Redesigning a minibinder against a bacterial universal stress protein

The starting design was a 90-residue minibinder that laid two helices against a bacterial universal stress protein. Nothing was measured at the bench: the structures and all effects on binding were computed predictions.

Target: MLPFYNKILVTTDLTPNSEFAFKHAVMLGRRNDAKIYLLHVLPQVDSTMRNYISSMLGEKQLKELEQNNMEKARKEMEQEIDDFAKKELANFPEDLARFAGTEVAVGHPVIKILETAKRLDVDLIVMGTHGKGIIEQAFLGSVAEKVLKKSTWPVFVVPLPK

Starting binder: SNEEFFALMRRVLEALVRAWNNGLSIKEELEEVIEEEGADEEERRLVREIARVARRDKRRGKSLRQILAAAVDLLFGFFFYNLPKIQRRQ

A model of the two together, with the target as the first chain:
Amino acid sequence: MLPFYNKILVTTDLTPNSEFAFKHAVMLGRRNDAKIYLLHVLPQVDSTMRNYISSMLGEKQLKELEQNNMEKARKEMEQEIDDFAKKELANFPEDLARFAGTEVAVGHPVIKILETAKRLDVDLIVMGTHGKGIIEQAFLGSVAEKVLKKSTWPVFVVPLPK
Amino acid sequence: SNEEFFALMRRVLEALVRAWNNGLSIKEELEEVIEEEGADEEERRLVREIARVARRDKRRGKSLRQILAAAVDLLFGFFFYNLPKIQRRQ
Repeated sequence: MLPFYNKILVTTDLTPNSEFAFKHAVMLGRRNDAKIYLLHVLPQVDSTMRNYISSMLGEKQLKELEQNNMEKARKEMEQEIDDFAKKELANFPEDLARFAGTEVAVGHPVIKILETAKRLDVDLIVMGTHGKGIIEQAFLGSVAEKVLKKSTWPVFVVPLPK
Repeated sequence: SNEEFFALMRRVLEALVRAWNNGLSIKEELEEVIEEEGADEEERRLVREIARVARRDKRRGKSLRQILAAAVDLLFGFFFYNLPKIQRRQ
């Protein structure tokens, strides 16, 4: 049996370049009638620094600050989708309807991408070639490279302008 | 690097505690952190904003805990959205 794609996970670094990956995800979703889930992974503050902050503020207040930043990331993802939709999908409401959800995780990006892909039972991961901080010399960003090495799902890698 | 930014975070929070406990100028103590850590232009703007907010909050009668929480919130915002320091001018 040939493969098909019913669920697509798209990773975003919350930069304007994410729209290039969104365009490919839209076309894959249109051709396959696939649901599209977006994921952003917030980096984790290391345990030493987290413990230091907790000793000053208490665990309750630290958790609140962490939750606030997760909410900010979710709102930025929703704004990215809205901006993209107004720009590219104004005449295609069925394409917009395939964006089935947003996910924000805190932790190591490679681990969280693969965990989310498994939890959502996706058929395909879509990601850009580079994330933040990639300059001229890297062929692939370290997150994309490690996801490719470890993934048991197909990975669609979108070249991003840099 | 992340480790360098975590060092900056720690130094900023320590400077706020030191200024509070010893009646020192928040502005002067945080300018010293900027110089000691070799903070880049983006980090300098961040630390100066932290100083501005902390001074405002102190004038408003906020506690040290409240001032530190506001500083952590700004540091988290920078860490989560500005890890690629080179791309900050978007």

On binder helix 1, F6 rested on target V45 and D46, while M9, R10 and L13 covered target M49, Y52 and M56. On helix 4, R65, A69, V72 and F76 lined a mostly hydrophobic target surface around I53, L57 and L65, and D73 formed a salt bridge with target K72. Binder F79 and F80 lay along target residues 42 to 45, and Y81 reached target L14. Each mutant was built on and compared with the best design so far, called the template.

1. Incorporating L13Q, R65M and F80L was predicted to reduce affinity sharply, and no reliable pose emerged. In the template, L13 touched target Y52 and M56, R65 hydrogen-bonded to the backbone of target L57, and F80 met target L42, P43 and N69. Added polarity, a missing donor or a lost ring could each have been responsible.

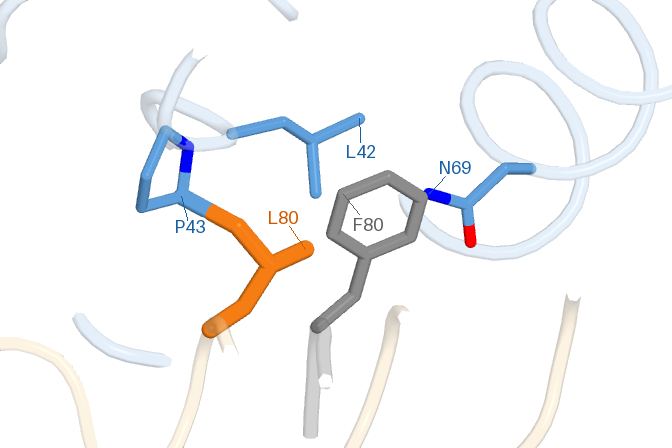
Binder F80L, with the old side chain in gray, the new one in orange, and target L42, P43 and N69 in blue. In every panel, a dashed line is a polar contact in that particular model; the text follows the consensus of the predictions, so the two can differ.

2. Next to the template, the R10N/L13G mutant was predicted to bind far worse, and its placement was uncertain. Asparagine is shorter than arginine and glycine has no side chain, so target M49, Y52 and M56 probably lost cover. Glycine may also have destabilized the helix.

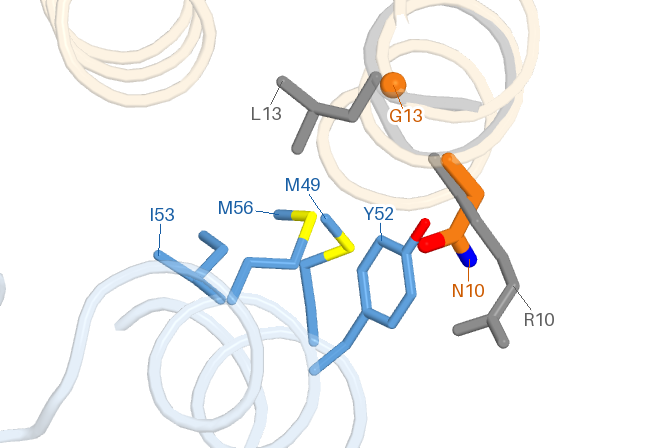
R10N and L13G, laid onto the earlier pose, near target M49, Y52, I53 and M56.

3. When L13A, F79K and Q90L were introduced, the modelled complex was much weaker, with no dependable pose. Alanine offered less surface to target Y52 and M56, and lysine put a charge where a ring had covered target P43, Q44 and V45. Either could have mattered, whereas binder Q90 had made no lasting contact.

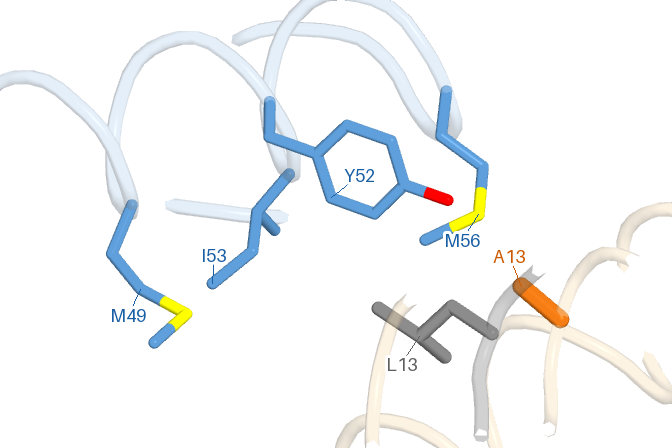
L13A beside target M49, Y52, I53 and M56.

4. Incorporating L83I and I86G left predicted affinity about the same. Neither original residue had engaged the target steadily. I83 now touched target K132, binder L68 reached target M56, and the binder's G77 backbone hydrogen-bonded to target N69. These additions brought no clear benefit, so the starting design remained the template.

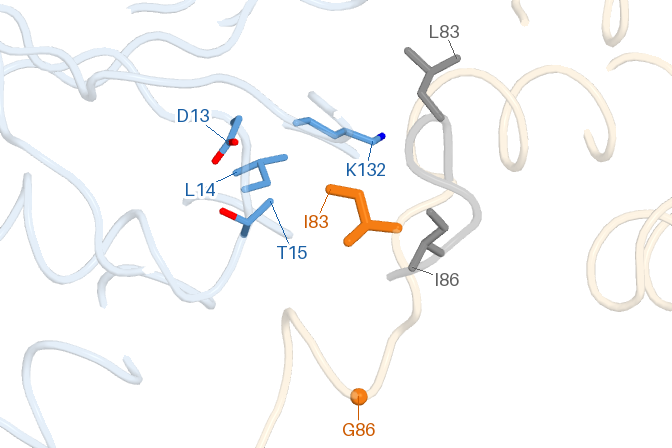
L83I and I86G near target D13, L14 and K132, with the old binder laid onto the new pose.

5. Compared with the template, the A69M/Y81F mutant was predicted to bind better, and both substitutions were kept. Methionine extended alanine's contact with target L57 to Q61 and L65. Position 81 gave up hydrogen bonds to target A73 and K132, but its ring settled among target L14, L42, N69, K72, A73 and E76. Broader packing at either site could explain the gain.

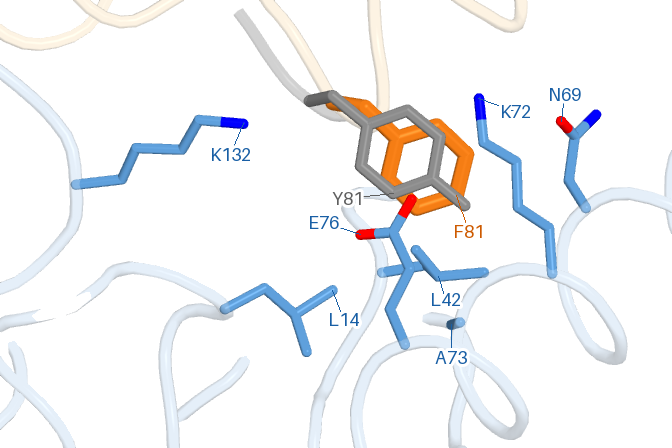
Y81F among target L14, L42, N69, K72, A73, E76 and K132.

6. With R10M and R65D introduced, the computed complex was far weaker. M10 still lay against target M49 and Y52, but D65 lost the hydrogen bond to target L57 and only grazed that residue and M56. Aspartate is short and cannot donate to a backbone carbonyl, which made it a plausible cause, though removing R10 may also have hurt.

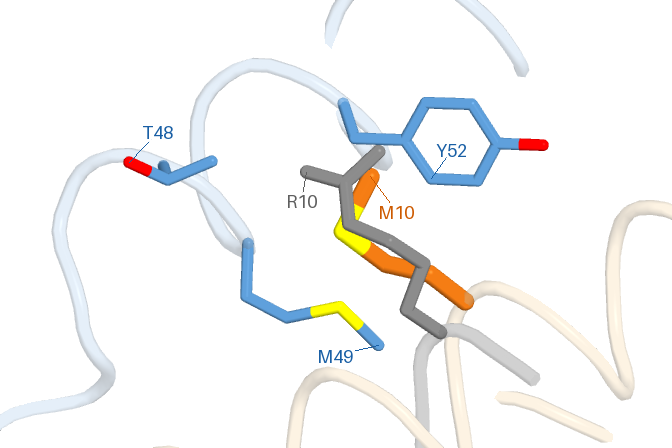
R10M beside target T48, M49 and Y52.

7. Incorporating M69Y and F76Q reduced predicted affinity. Y69 kept methionine's partners and added a hydrogen bond to target E64. Q76, however, only skimmed target V45, I53, L62 and L65, where phenylalanine had nestled. A polar amide probably suited that hydrophobic patch poorly.

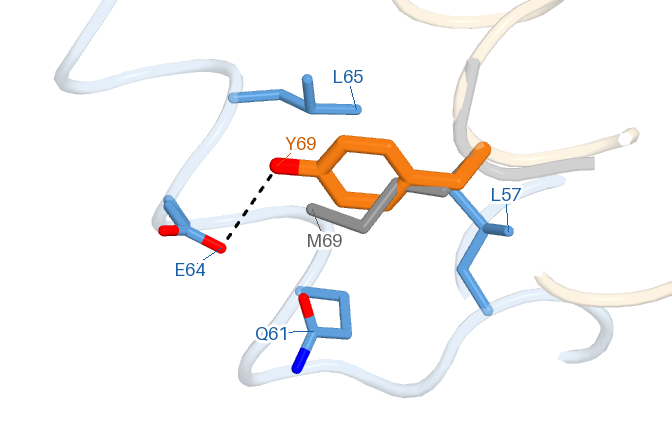
M69Y with target L57, Q61, E64 and L65.

8. Relative to the template, the L13Q/Q87F/R88Y mutant was expected to bind much worse, and it could not be placed with confidence. Binder Q87 had touched target G133, while R88 had no steady partner. The recurrence of L13Q suggested that target Y52 and M56 preferred a nonpolar neighbor, although that substitution was not isolated.

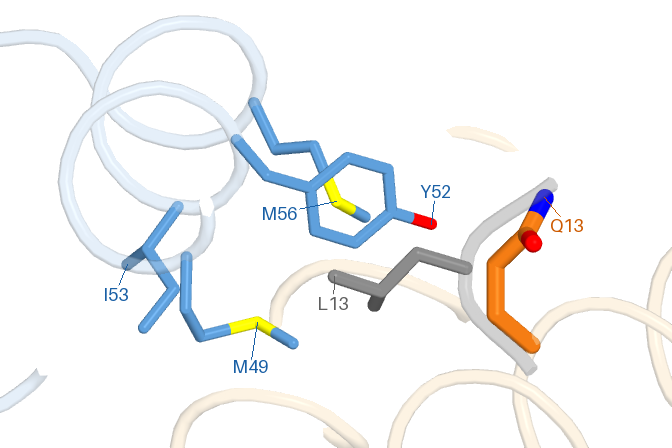
L13Q facing target M49, Y52, I53 and M56.

9. When F80W and F81R were introduced, the modelled complex was tighter, and this mutant became the template. The pose shifted. W80 left target L42, hydrogen-bonded to the target's P43 backbone and spread across V45, E66, N69, M70 and A73. Tryptophan's larger ring and NH donor seemed to suit this site. R81 retained only target A73 and E76, whose charge it complemented. Binder D73 also gained a hydrogen bond to target N69, and F76 reached target E66 and N69, so the credit could not be apportioned.

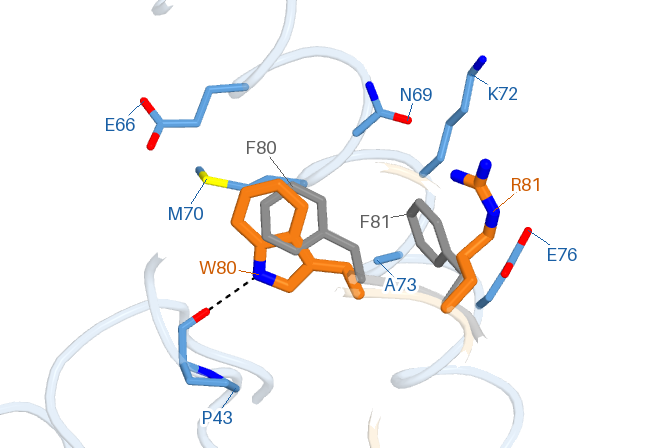
F80W and F81R near target P43, N69, M70, A73 and E76, with the old binder laid onto the new pose.

10. Incorporating V17I, E37M and M69A hardly altered predicted affinity, and the template stayed. I17 brushed target Y52 and M56, and position 37 remained out of contact. A69 kept target L57 but lost Q61, and binder W80 lost target E66, apparently at little net cost.

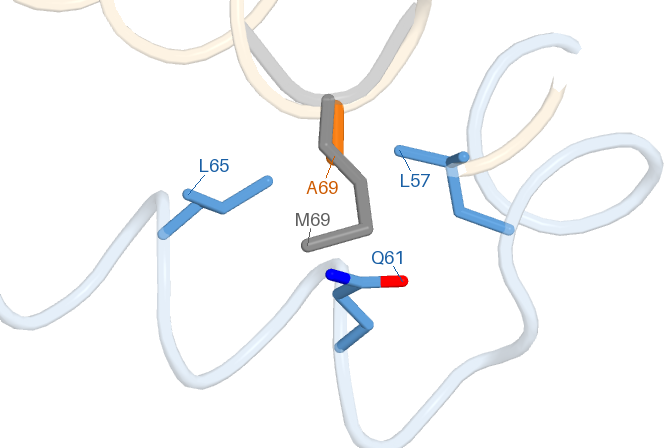
M69A beside target L57, Q61 and L65.

11. Next to the template, the E28D/E37M/M69A mutant was predicted to bind about equally well and was not adopted. Positions 28 and 37, on helix 2, had no steady contact before or after. A69 again touched only target L57, and binder F79 lost target Q44. Methionine's extra reach looked dispensable in this pose.

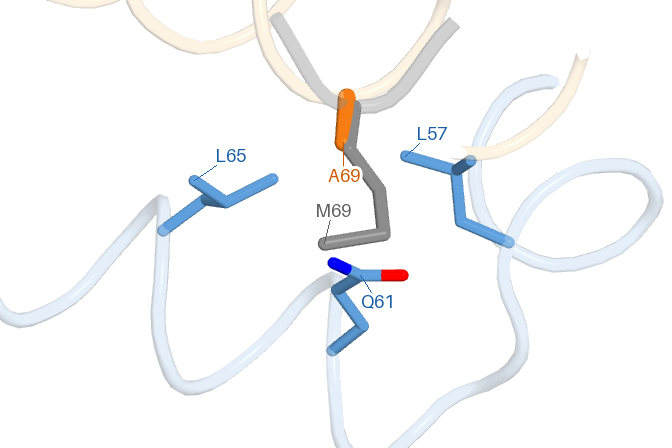
M69A with target L57, Q61 and L65.

12. Once F76N and W80K were introduced, the computed complex was far weaker and lacked a trustworthy pose. The two rings had covered target V45 and much of the surface from I53 to A73. A small amide and a flexible, charged chain were unlikely to replace that packing.

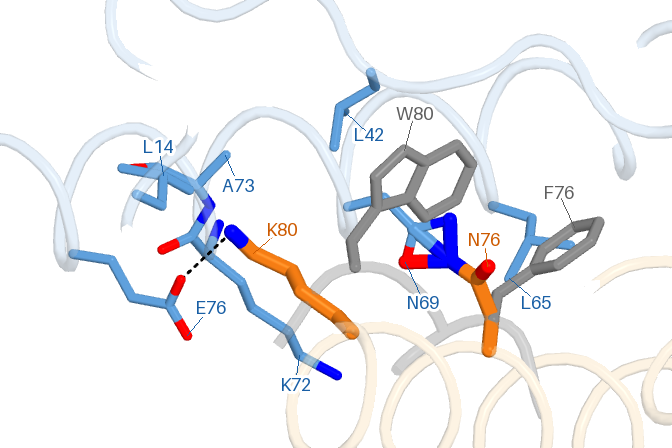
W80K and F76N near target L14, L42, L65, N69 and A73.

13. Incorporating L13F and W80Y lowered predicted affinity. F13 kept target Y52 and M56, and binder L68 gained target M56, but binder M9 and R10 both lost target M49. Y80 held target N69, M70 and A73 while losing V45, E66 and the P43 hydrogen bond. Tyrosine may have fitted less well, or the bulkier F13 may have nudged helix 1.

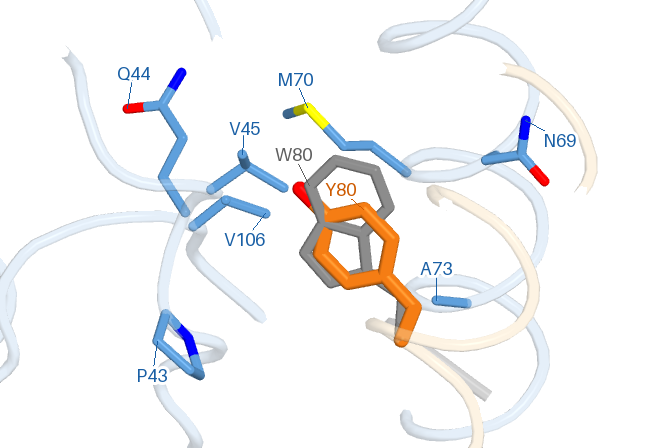
W80Y among target P43, V45, N69, M70 and A73.

14. Against the template, the V17I/M69A/L75Q mutant was expected to bind about as well, so nothing was carried forward. I17 again grazed target Y52 and M56, and A69 gave up target Q61. Position 75 made no steady contact as either residue, which may be why it tolerated a polar side chain.

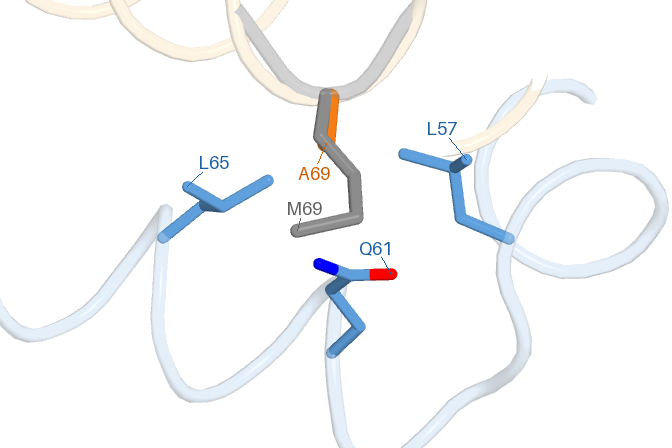
M69A near target L57, Q61 and L65.

15. When F6Y, R44K and N82I were introduced, the modelled complex was tighter, and all three entered the template. Y6 kept target V45 and D46, added M49, and hydrogen-bonded to the target backbone at Q44 and D46, while binder R10 lost target M49. Binder positions 44 and 82 stayed out of steady contact, so the new hydroxyl was the likeliest contributor, though it was not tested alone.

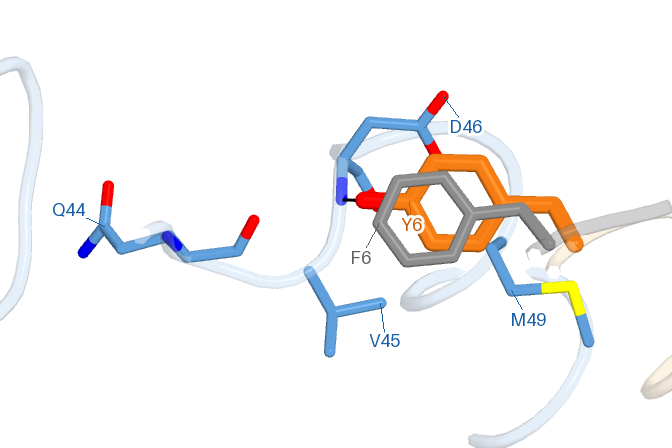
F6Y beside target Q44, V45, D46 and M49.

16. Incorporating R10F and Q87R cut predicted affinity severely. F10 touched target M49, Y52, I53 and M56, where arginine had met only Y52, and position 87 lost a faint contact with target K132. Binder N2, E3 and Y6 gained contacts with target Q44, T48 and R50, respectively. However, Y6 lost its hydrogen bond to target D46, M9 lost target M49, and L13 lost target Y52. The new ring may have displaced its neighbors.

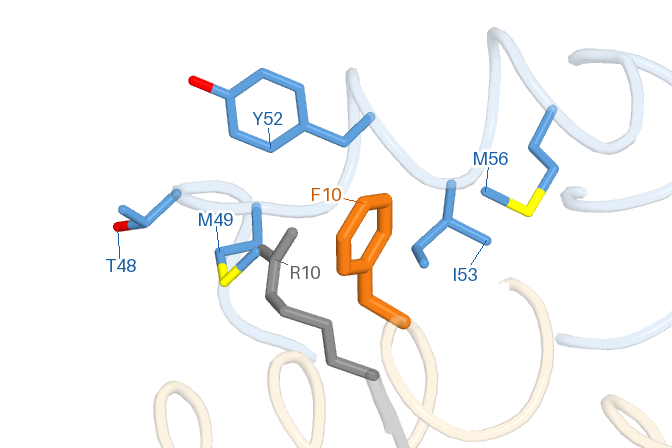
R10F among target T48, M49, Y52, I53 and M56.

The best design was mutant 15, which carried F6Y, R44K, A69M, F80W, Y81R and N82I relative to the start. It was predicted to bind far better than the starting design, with a confidently modelled interface.

Final binder: SNEEFYALMRRVLEALVRAWNNGLSIKEELEEVIEEEGADEEEKRLVREIARVARRDKRRGKSLRQILMAAVDLLFGFFWRILPKIQRRQ

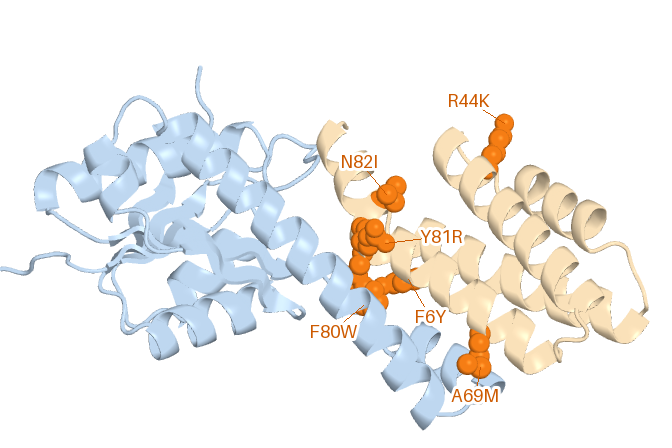
The final complex, with the target in pale blue, the binder in pale orange and side chains that differ from the start as orange spheres.

For this target, the predictions favored a hydrophobic center edged with hydrogen bonds to the target backbone. On binder helix 4, that meant V72 and F76 against target I53 and L65, F79 over the target's P43 to V45 loop, and a large ring with a donor, W80, bonding to target P43. Around these, R65 bonded to target L57, D73 and G77 bonded to target N69, and R81 and R88 formed salt bridges with target E76 and E80. Binder position 69 accepted methionine or alanine. On helix 1, the favored set was tyrosine at 6 for the target loop, methionine at 9, arginine at 10 and leucine at 13.

The predictions argued against polar replacements for binder F76, smaller residues at 80, aspartate at 65, lysine at 79, and replacing R10 or L13. Those substitutions always came with others, so each warning remains an inference.